The target is a cystatin domain-containing protein from Fagaceae.

Target sequence: MKAQKYCYYLFLLTLLILPIYATDFGGKPGVRGKHGWKPIKNIKDPYVKGIADFALFESNKRLHFNLLFEGVLRGQTRSSNGTYFRLVVAAKNGAHIRNYRTVVFEQPWADLRKLVYLIAFKKH

Starting nanobody sequence: QVQLVESGGALVQPGGSLRLSCAASGFTFSSSNFRWYRQAPGKEREWVAYIYYNGDDKSYEDSVKGRFTISRDDARNTVYLQMNSLKPEDTAVYYCAKHEWVGYGRTSNSWGQGTQVTVSS

This is the structural model for those sequences.
């Protein structure tokens, strides 16, 4: 049961990611989105925190991390048969706070929410 | 103590228009997402329209695109469904719902009692 659910979720994630990379012929990068990415006006909105909490929870569960939410620094949304949230999330990793880039996709009408990725910023 | 009260349902002729209202109380309206669904007799409930907390992100079921518009007025704690070019197949009880995520992977709806829309000659 769990393995079949993960296969289904991974399959949905691959289908959702493919349109982002389809630019080899006949199109330019960024032409796909009519509306593009738009900034989130109120980054402190509890809904946006809920997206960040989901991203950290899924990362902690799948990769055995213990990331603790600190804040959302900025983010954007994009509509494409659902809503992509692209956020920069600060989270505590052990003794240090790091910034993470994350994308969460959801179709709330279908009760669907998926972590596309969460990646640490490189240290400089 | 979430309360949602739908109103504005009526009998209308095909091609007519209606605006449904959903008055909300008992929670923070401005950070909540809402949806409309409908249920015709003997049929399963179907999603109609969805609006995000920000008022800008909206989605519609294919059969109502271009005819229905969901909107919100945060000053009045009210969600609307403007229905134009109504057809007999739009006949149903229409429900407003507050949609929320629970436990990161689950969802919950709080919805009202519904308002009847009948499209008939």

All structures and effects on binding described here are computed, and none is measured experimentally.

## Step 1: positions 50, 57 and 104

The nanobody, numbered sequentially, receives Y to W at position 50, D to Q at position 57 and Y to G at position 104. Together these replacements are predicted to improve binding and become the baseline. W50 covers target P108 and W109, as the tyrosine did. Q57 loses a salt bridge to target K38, keeps a hydrogen bond to S79, and adds bonds to T83 and the G82 backbone. G104 gives up most of the packing against target D53, F54 and F57. No single replacement can be credited.

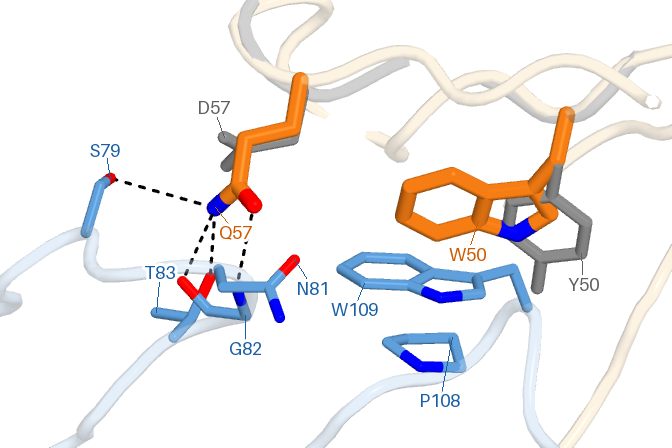
D to Q at position 57 and Y to W at position 50, with the old binder overlaid on the new pose, old side chains gray, new ones orange, and target residues including S79, T83, P108 and W109 blue. Only one of the repeated predictions is pictured each time, with dashes for its possible hydrogen bonds; the text counts only contacts that most of the models share.

## Step 2: positions 33, 50 and 104

With N to I at position 33, W to V at position 50 and G to V at position 104, the design ranks far lower. I33 still touches target Y47 but cannot make the asparagine's hydrogen bond. V50 reaches target W109 but no longer P108. These losses may outweigh the packing that V104 adds against target F54 and F57.

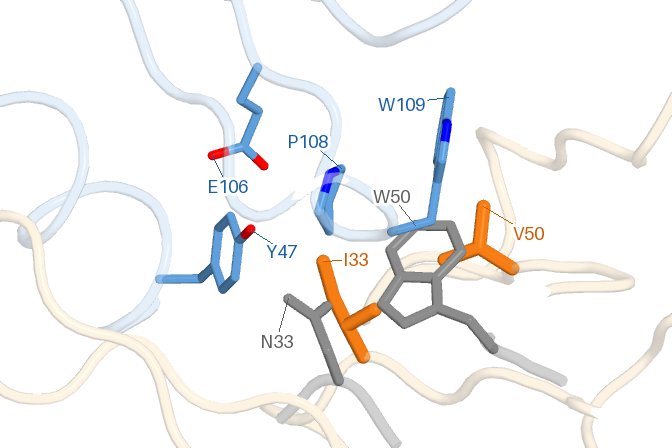
N to I at position 33 and W to V at position 50, with target Y47, E106, P108 and W109.

## Step 3: position 33

On its own, N to D at position 33 is expected to help, and it joins the baseline. The asparagine packs against target Y47 and hydrogen bonds to it, whereas the aspartate only grazes P108. Binder Q57 also loses its bond to target G82, and binder W101 its contacts with target E106. The contacts do not explain the gain.

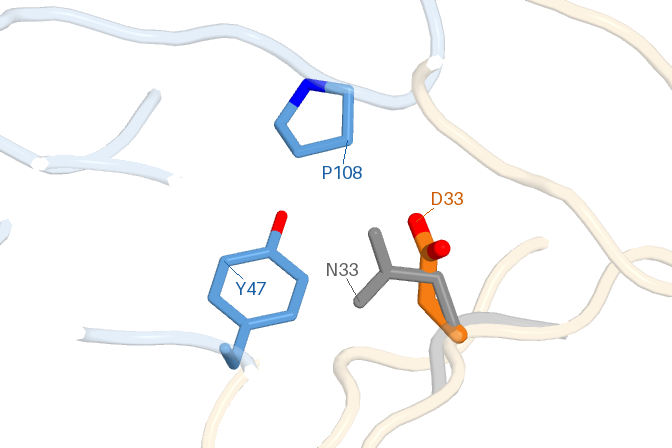
N to D at position 33, with target Y47 and P108.

## Step 4: positions 50, 53 and 99

Predicted binding is greatly reduced by W to M at position 50, Y to M at position 53 and H to M at position 99. In the baseline, these three rings contact target P108 and W109, D45 and Y47, and P108 and D111, respectively. Flexible methionines may substitute poorly for flat rings, but the variant cannot be placed reliably on the target, so its contacts are unknown.

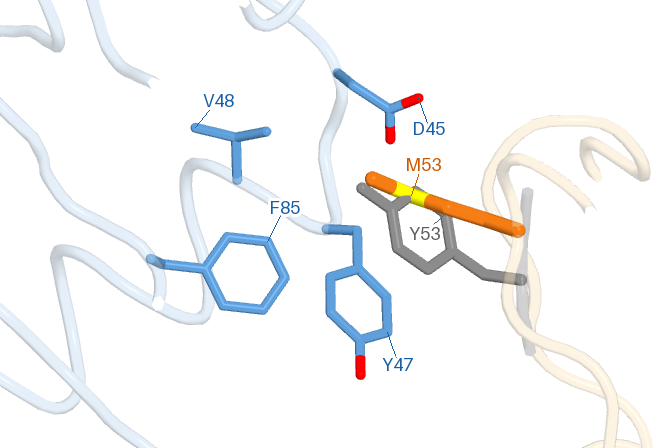
Y to M at position 53, with target D45, Y47, V48 and F85.

## Step 5: positions 33, 57 and 101

Combining D to I at position 33, Q to S at position 57 and W to Y at position 101 is predicted to impair binding severely. Although I33 packs against target Y47 and P108, the short S57 loses the hydrogen bonds to target S79 and T83. Y101 retains only target R113, where tryptophan also reaches Y47, P108, D111 and L112. Lost reach at both sites is a plausible cause.

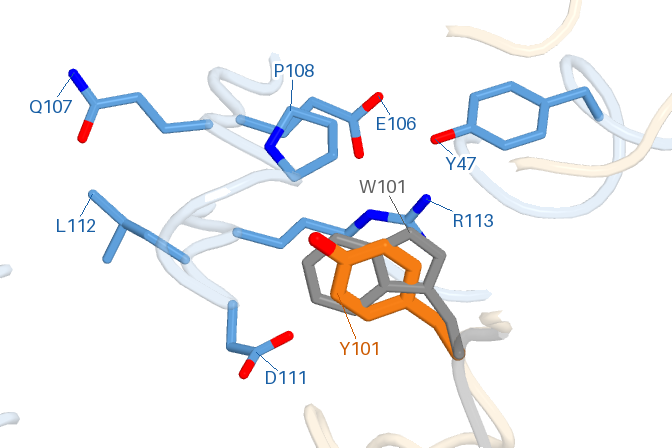
W to Y at position 101, with target residues including Y47, P108, D111, L112 and R113.

## Step 6: position 52

Y to W at position 52 is expected to hurt. The tyrosine lies among target Y47, T83, F85, E106 and P108, hydrogen bonding to T83 and E106. Tryptophan keeps the E106 bond and adds one to Y47, but loses the T83 bond and the P108 contact. The larger ring apparently fits this site less well.

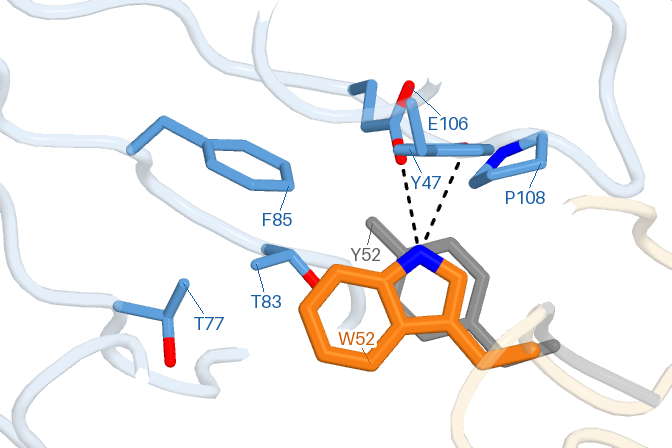
Y to W at position 52, with target Y47, T77, T83, F85, E106 and P108.

## Step 7: positions 52, 101 and 107

A design carrying Y to I at position 52, W to Q at position 101 and T to H at position 107 ranks far below the baseline. I52 retains only target T83, Q101 merely brushes target R113, and H107 loses the threonine's hydrogen bond to target D111. Binder H99 also lets go of target P108 and D111. New packing elsewhere seems insufficient to offset such widespread losses.

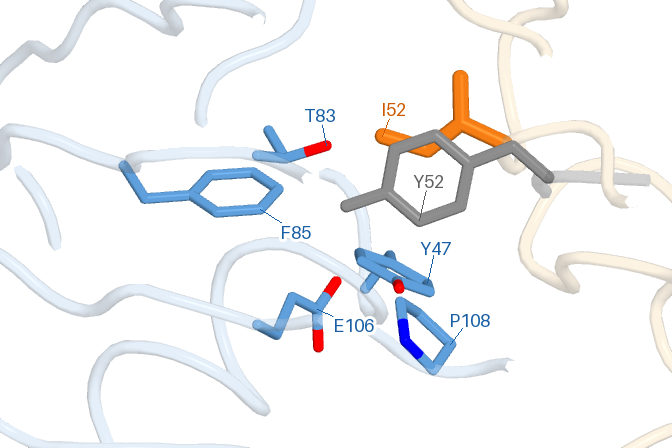
Y to I at position 52, with target Y47, T83, F85, E106 and P108.

## Step 8: positions 35, 52 and 107

R to H at position 35, Y to R at position 52 and T to N at position 107 together reduce predicted binding. H35 rests against target P108 and W109 but lacks the arginine's salt bridge to D111 and bond to the P108 backbone. N107 touches target D111 without hydrogen bonding, and R52 exchanges the tyrosine's broad contacts for target T77 and T83 alone. Depriving target D111 of two polar partners probably contributes.

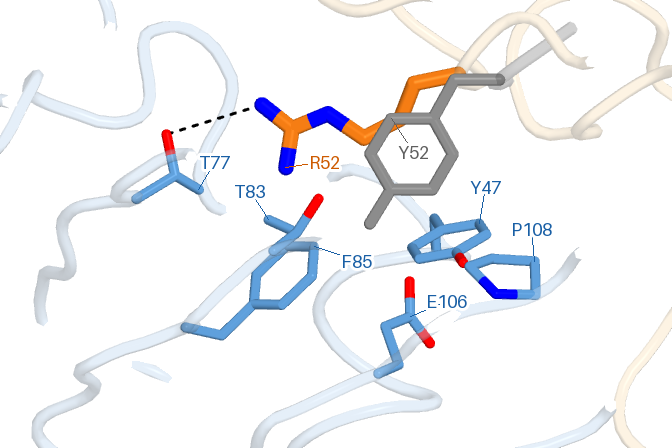
Y to R at position 52, with target Y47, T77, T83, F85, E106 and P108.

## Step 9: positions 52, 53 and 59

The replacements Y to N at position 52, Y to V at position 53 and S to F at position 59 are predicted to impair binding. Neither N52 nor V53 holds a stable contact, so both tyrosines' packing around target Y47 disappears, and binder S31 loses target D45 and P46. F59 lies against target W109, which serine already reaches, and appears to offer little compensation.

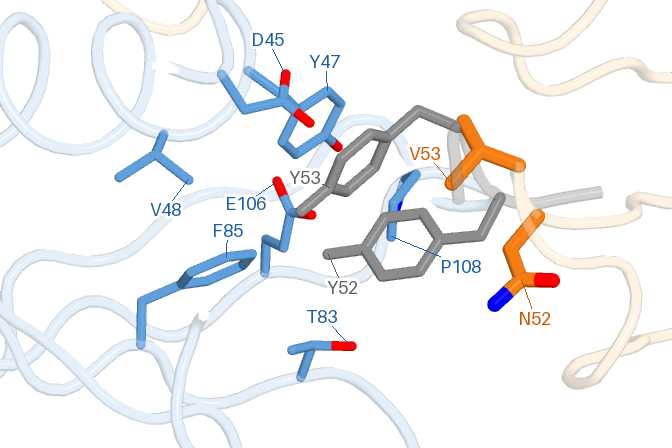
Y to N at position 52 and Y to V at position 53, with target residues including D45, Y47, T83 and F85.

## Step 10: positions 33, 35 and 53

D to V at position 33, R to I at position 35 and Y to R at position 53 are expected to hurt considerably. V33 gains packing against target Y47, and R53 a salt bridge to target D45. However, I35 cannot make the arginine's polar links to target D111 and the P108 backbone. Binder S31 also loses its contacts, and binder Y52 its bond to target T83. As in step 8, removing R35 accompanies a decline without being isolated as its cause.

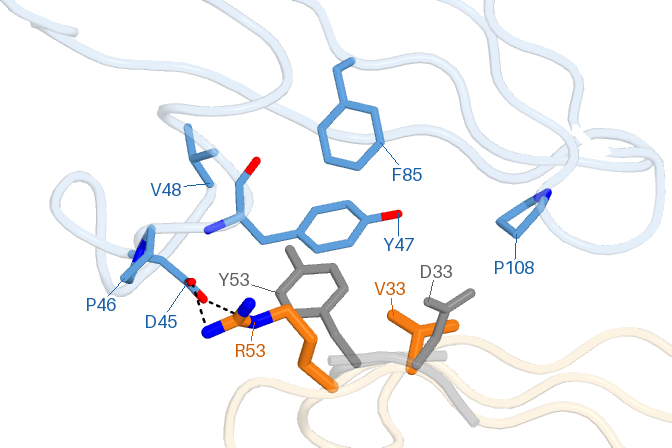
Y to R at position 53 and D to V at position 33, with target residues including D45, P46, Y47 and P108.

## Step 11: position 50

Reverting W to Y at position 50 ranks lower. Both rings cover target P108 and W109, so the visible differences lie nearby: binder D33 gains a hydrogen bond to target Y47, while binder Y52 stops packing against it. The effect of position 50 may therefore depend on its neighbours.

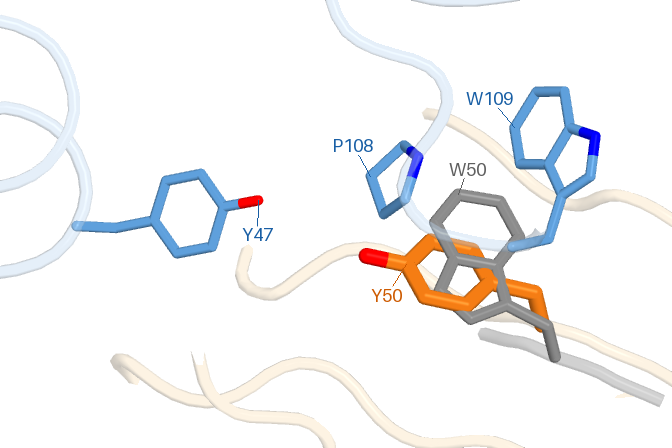
W to Y at position 50, with target Y47, P108 and W109.

## Step 12: position 101

Predicted binding is sharply reduced by W to M at position 101. Methionine keeps target R113 but loses the hydrogen bond to Y47 and the packing against P108, D111 and L112. Binder T107 also loses its bond to target D111. Consistent with steps 5 and 7, this isolated replacement suggests that the broad indole spans a surface that smaller side chains cannot.

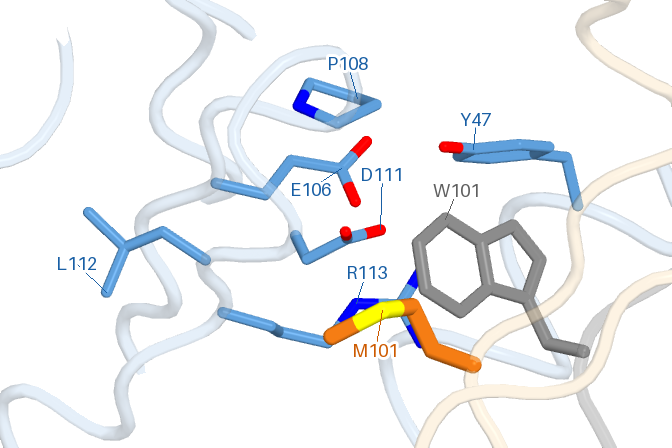
W to M at position 101, with target Y47, E106, P108, D111, L112 and R113.

## Step 13: position 104

G to I at position 104 is predicted to impair binding. Glycine scarcely meets the target helix at F54, F57 and E58, whereas isoleucine packs against all three, so contacts alone do not account for the result. One possibility is that the CDR3 loop benefits from glycine's backbone freedom, which would also fit the tyrosine and valine results in steps 1 and 2.

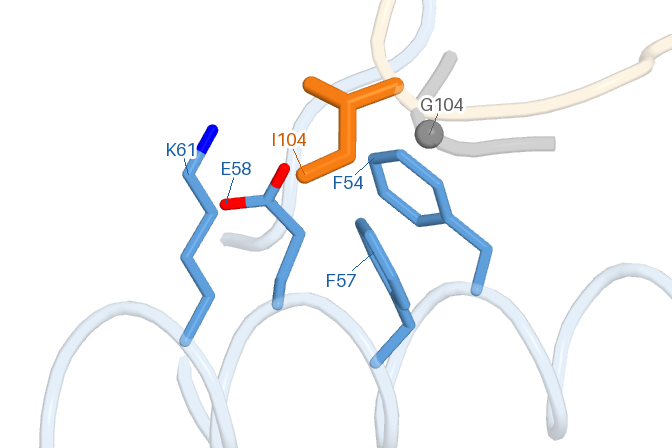
G to I at position 104, with target F54, F57, E58 and K61.

## Step 14: position 99

H to R at position 99 is expected to hurt. Arginine turns the histidine's hydrogen bond with target D111 into a salt bridge but loses the packing against P108. Binder T107 meanwhile loses contact with target D111, suggesting that the new charge pair displaces useful interactions.

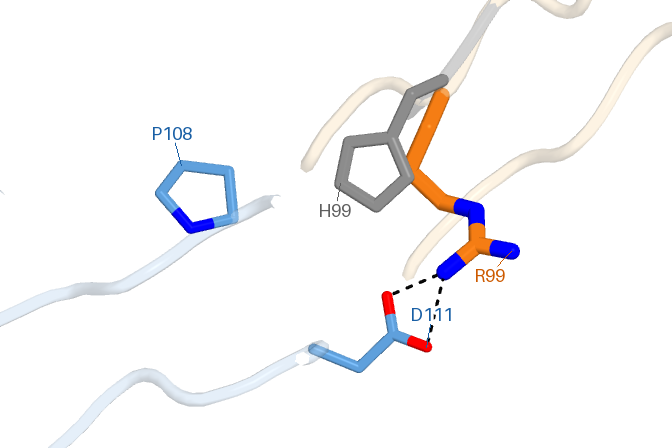
H to R at position 99, with target P108 and D111.

## Step 15: position 31

With S to D at position 31, predicted binding is reduced. Contact with target P46 persists, but the serine's hydrogen bond to target D45 gives way to two neighbouring negative charges. Binder Y53 also stops touching that aspartate. Repulsion is the likely explanation.

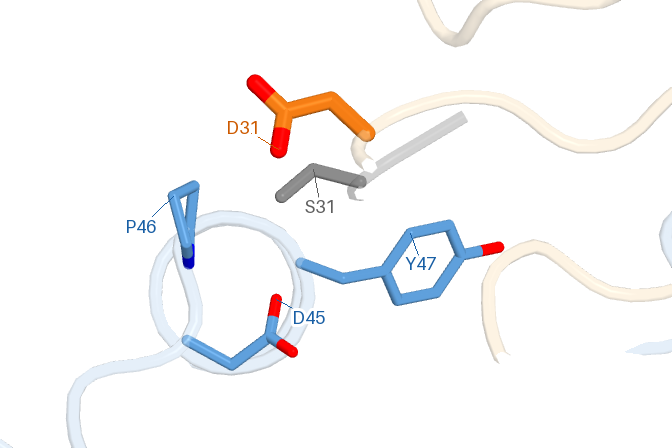
S to D at position 31, with target D45, P46 and Y47.

## Step 16: position 57

Q to T at position 57 ranks far lower. Glutamine hydrogen bonds to both target S79 and T83, while threonine keeps only S79. Together with the serine in step 5 and the starting aspartate, this suggests that reaching T83 requires a longer polar side chain.

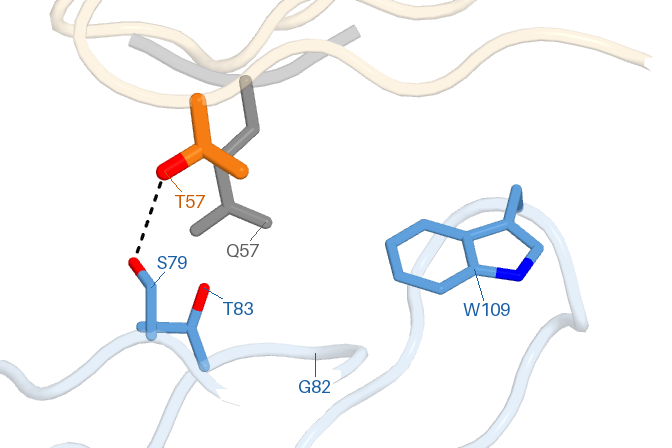
Q to T at position 57, with target S79, G82, T83 and W109.

## Step 17: positions 50, 52 and 99

W to Y at position 50, Y to Q at position 52 and H to R at position 99 are together predicted to improve binding, and all enter the baseline. Y50 still covers target P108 and W109, while Q52 keeps only the hydrogen bond to target T83. R99 leaves the histidine's partner, target D111, to form a salt bridge with E106 and a hydrogen bond with Y47, retaining P108. The gain comes despite R99 lying near the like-charged target R113 and binder W101 losing some packing.

The replacements at positions 50 and 99 each rank lower alone. Removing the ring at position 52 plausibly frees target E106 and Y47 for the arginine, although Q52 is not tested by itself.

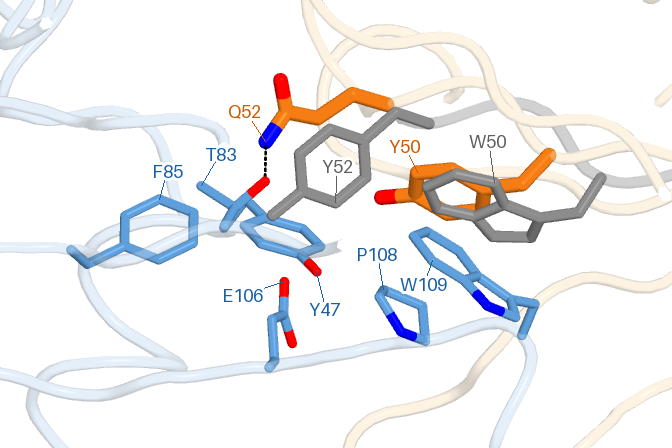
Y to Q at position 52 and W to Y at position 50, with target Y47, T83, F85, E106, P108 and W109.

## Step 18: position 107

T to R at position 107 is expected to hurt. The threonine now only skims target R113, and arginine finds no lasting partner. Elsewhere, binder R99 abandons target Y47 and E106 for D111, while binder R35 loses its own salt bridge there. As in step 14, pairing R99 with target D111 appears to be the less favourable arrangement.

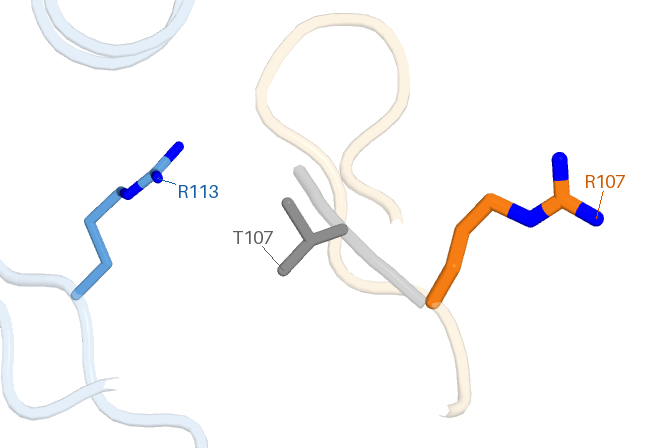
T to R at position 107, with target R113.

## The resulting design and the target's preferences

The design from step 17 is the best overall, ranking far above the start with a confidently predicted interface. It carries N to D at position 33, Y to Q at position 52, D to Q at position 57, H to R at position 99 and Y to G at position 104.

Final sequence: QVQLVESGGALVQPGGSLRLSCAASGFTFSSSDFRWYRQAPGKEREWVAYIQYNGDQKSYEDSVKGRFTISRDDARNTVYLQMNSLKPEDTAVYYCAKREWVGGGRTSNSWGQGTQVTVSS

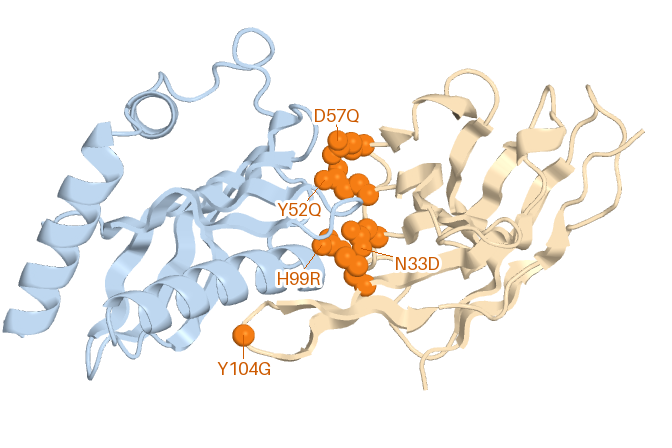
The final complex, with the target pale blue, the binder pale orange and side chains that differ from the start as orange spheres.

The predictions favour aromatic packing surrounded by well-placed polar groups. The strongest single-replacement evidence supports binder W101, near target Y47 and R113, and the long, polar binder Q57, which reaches target T83. An aromatic ring at binder position 50 covers target P108 and W109. Binder R35, paired with target D111, and binder Y53, against target D45 and Y47, also appear worth keeping, though they are replaced only in combinations. Aspartate is preferred to asparagine at position 33 for unclear reasons. Positions 50, 52 and 99 are best chosen together, with Y50 and Q52 accompanying an R99 that reaches target E106.

The predictions disfavour a negative charge at binder position 31, shorter side chains at 57 or 101, bulk in place of glycine at 104, and arginine at 107. On this target, added packing or a new salt bridge is not in itself expected to help, and each must be weighed against the interactions it displaces.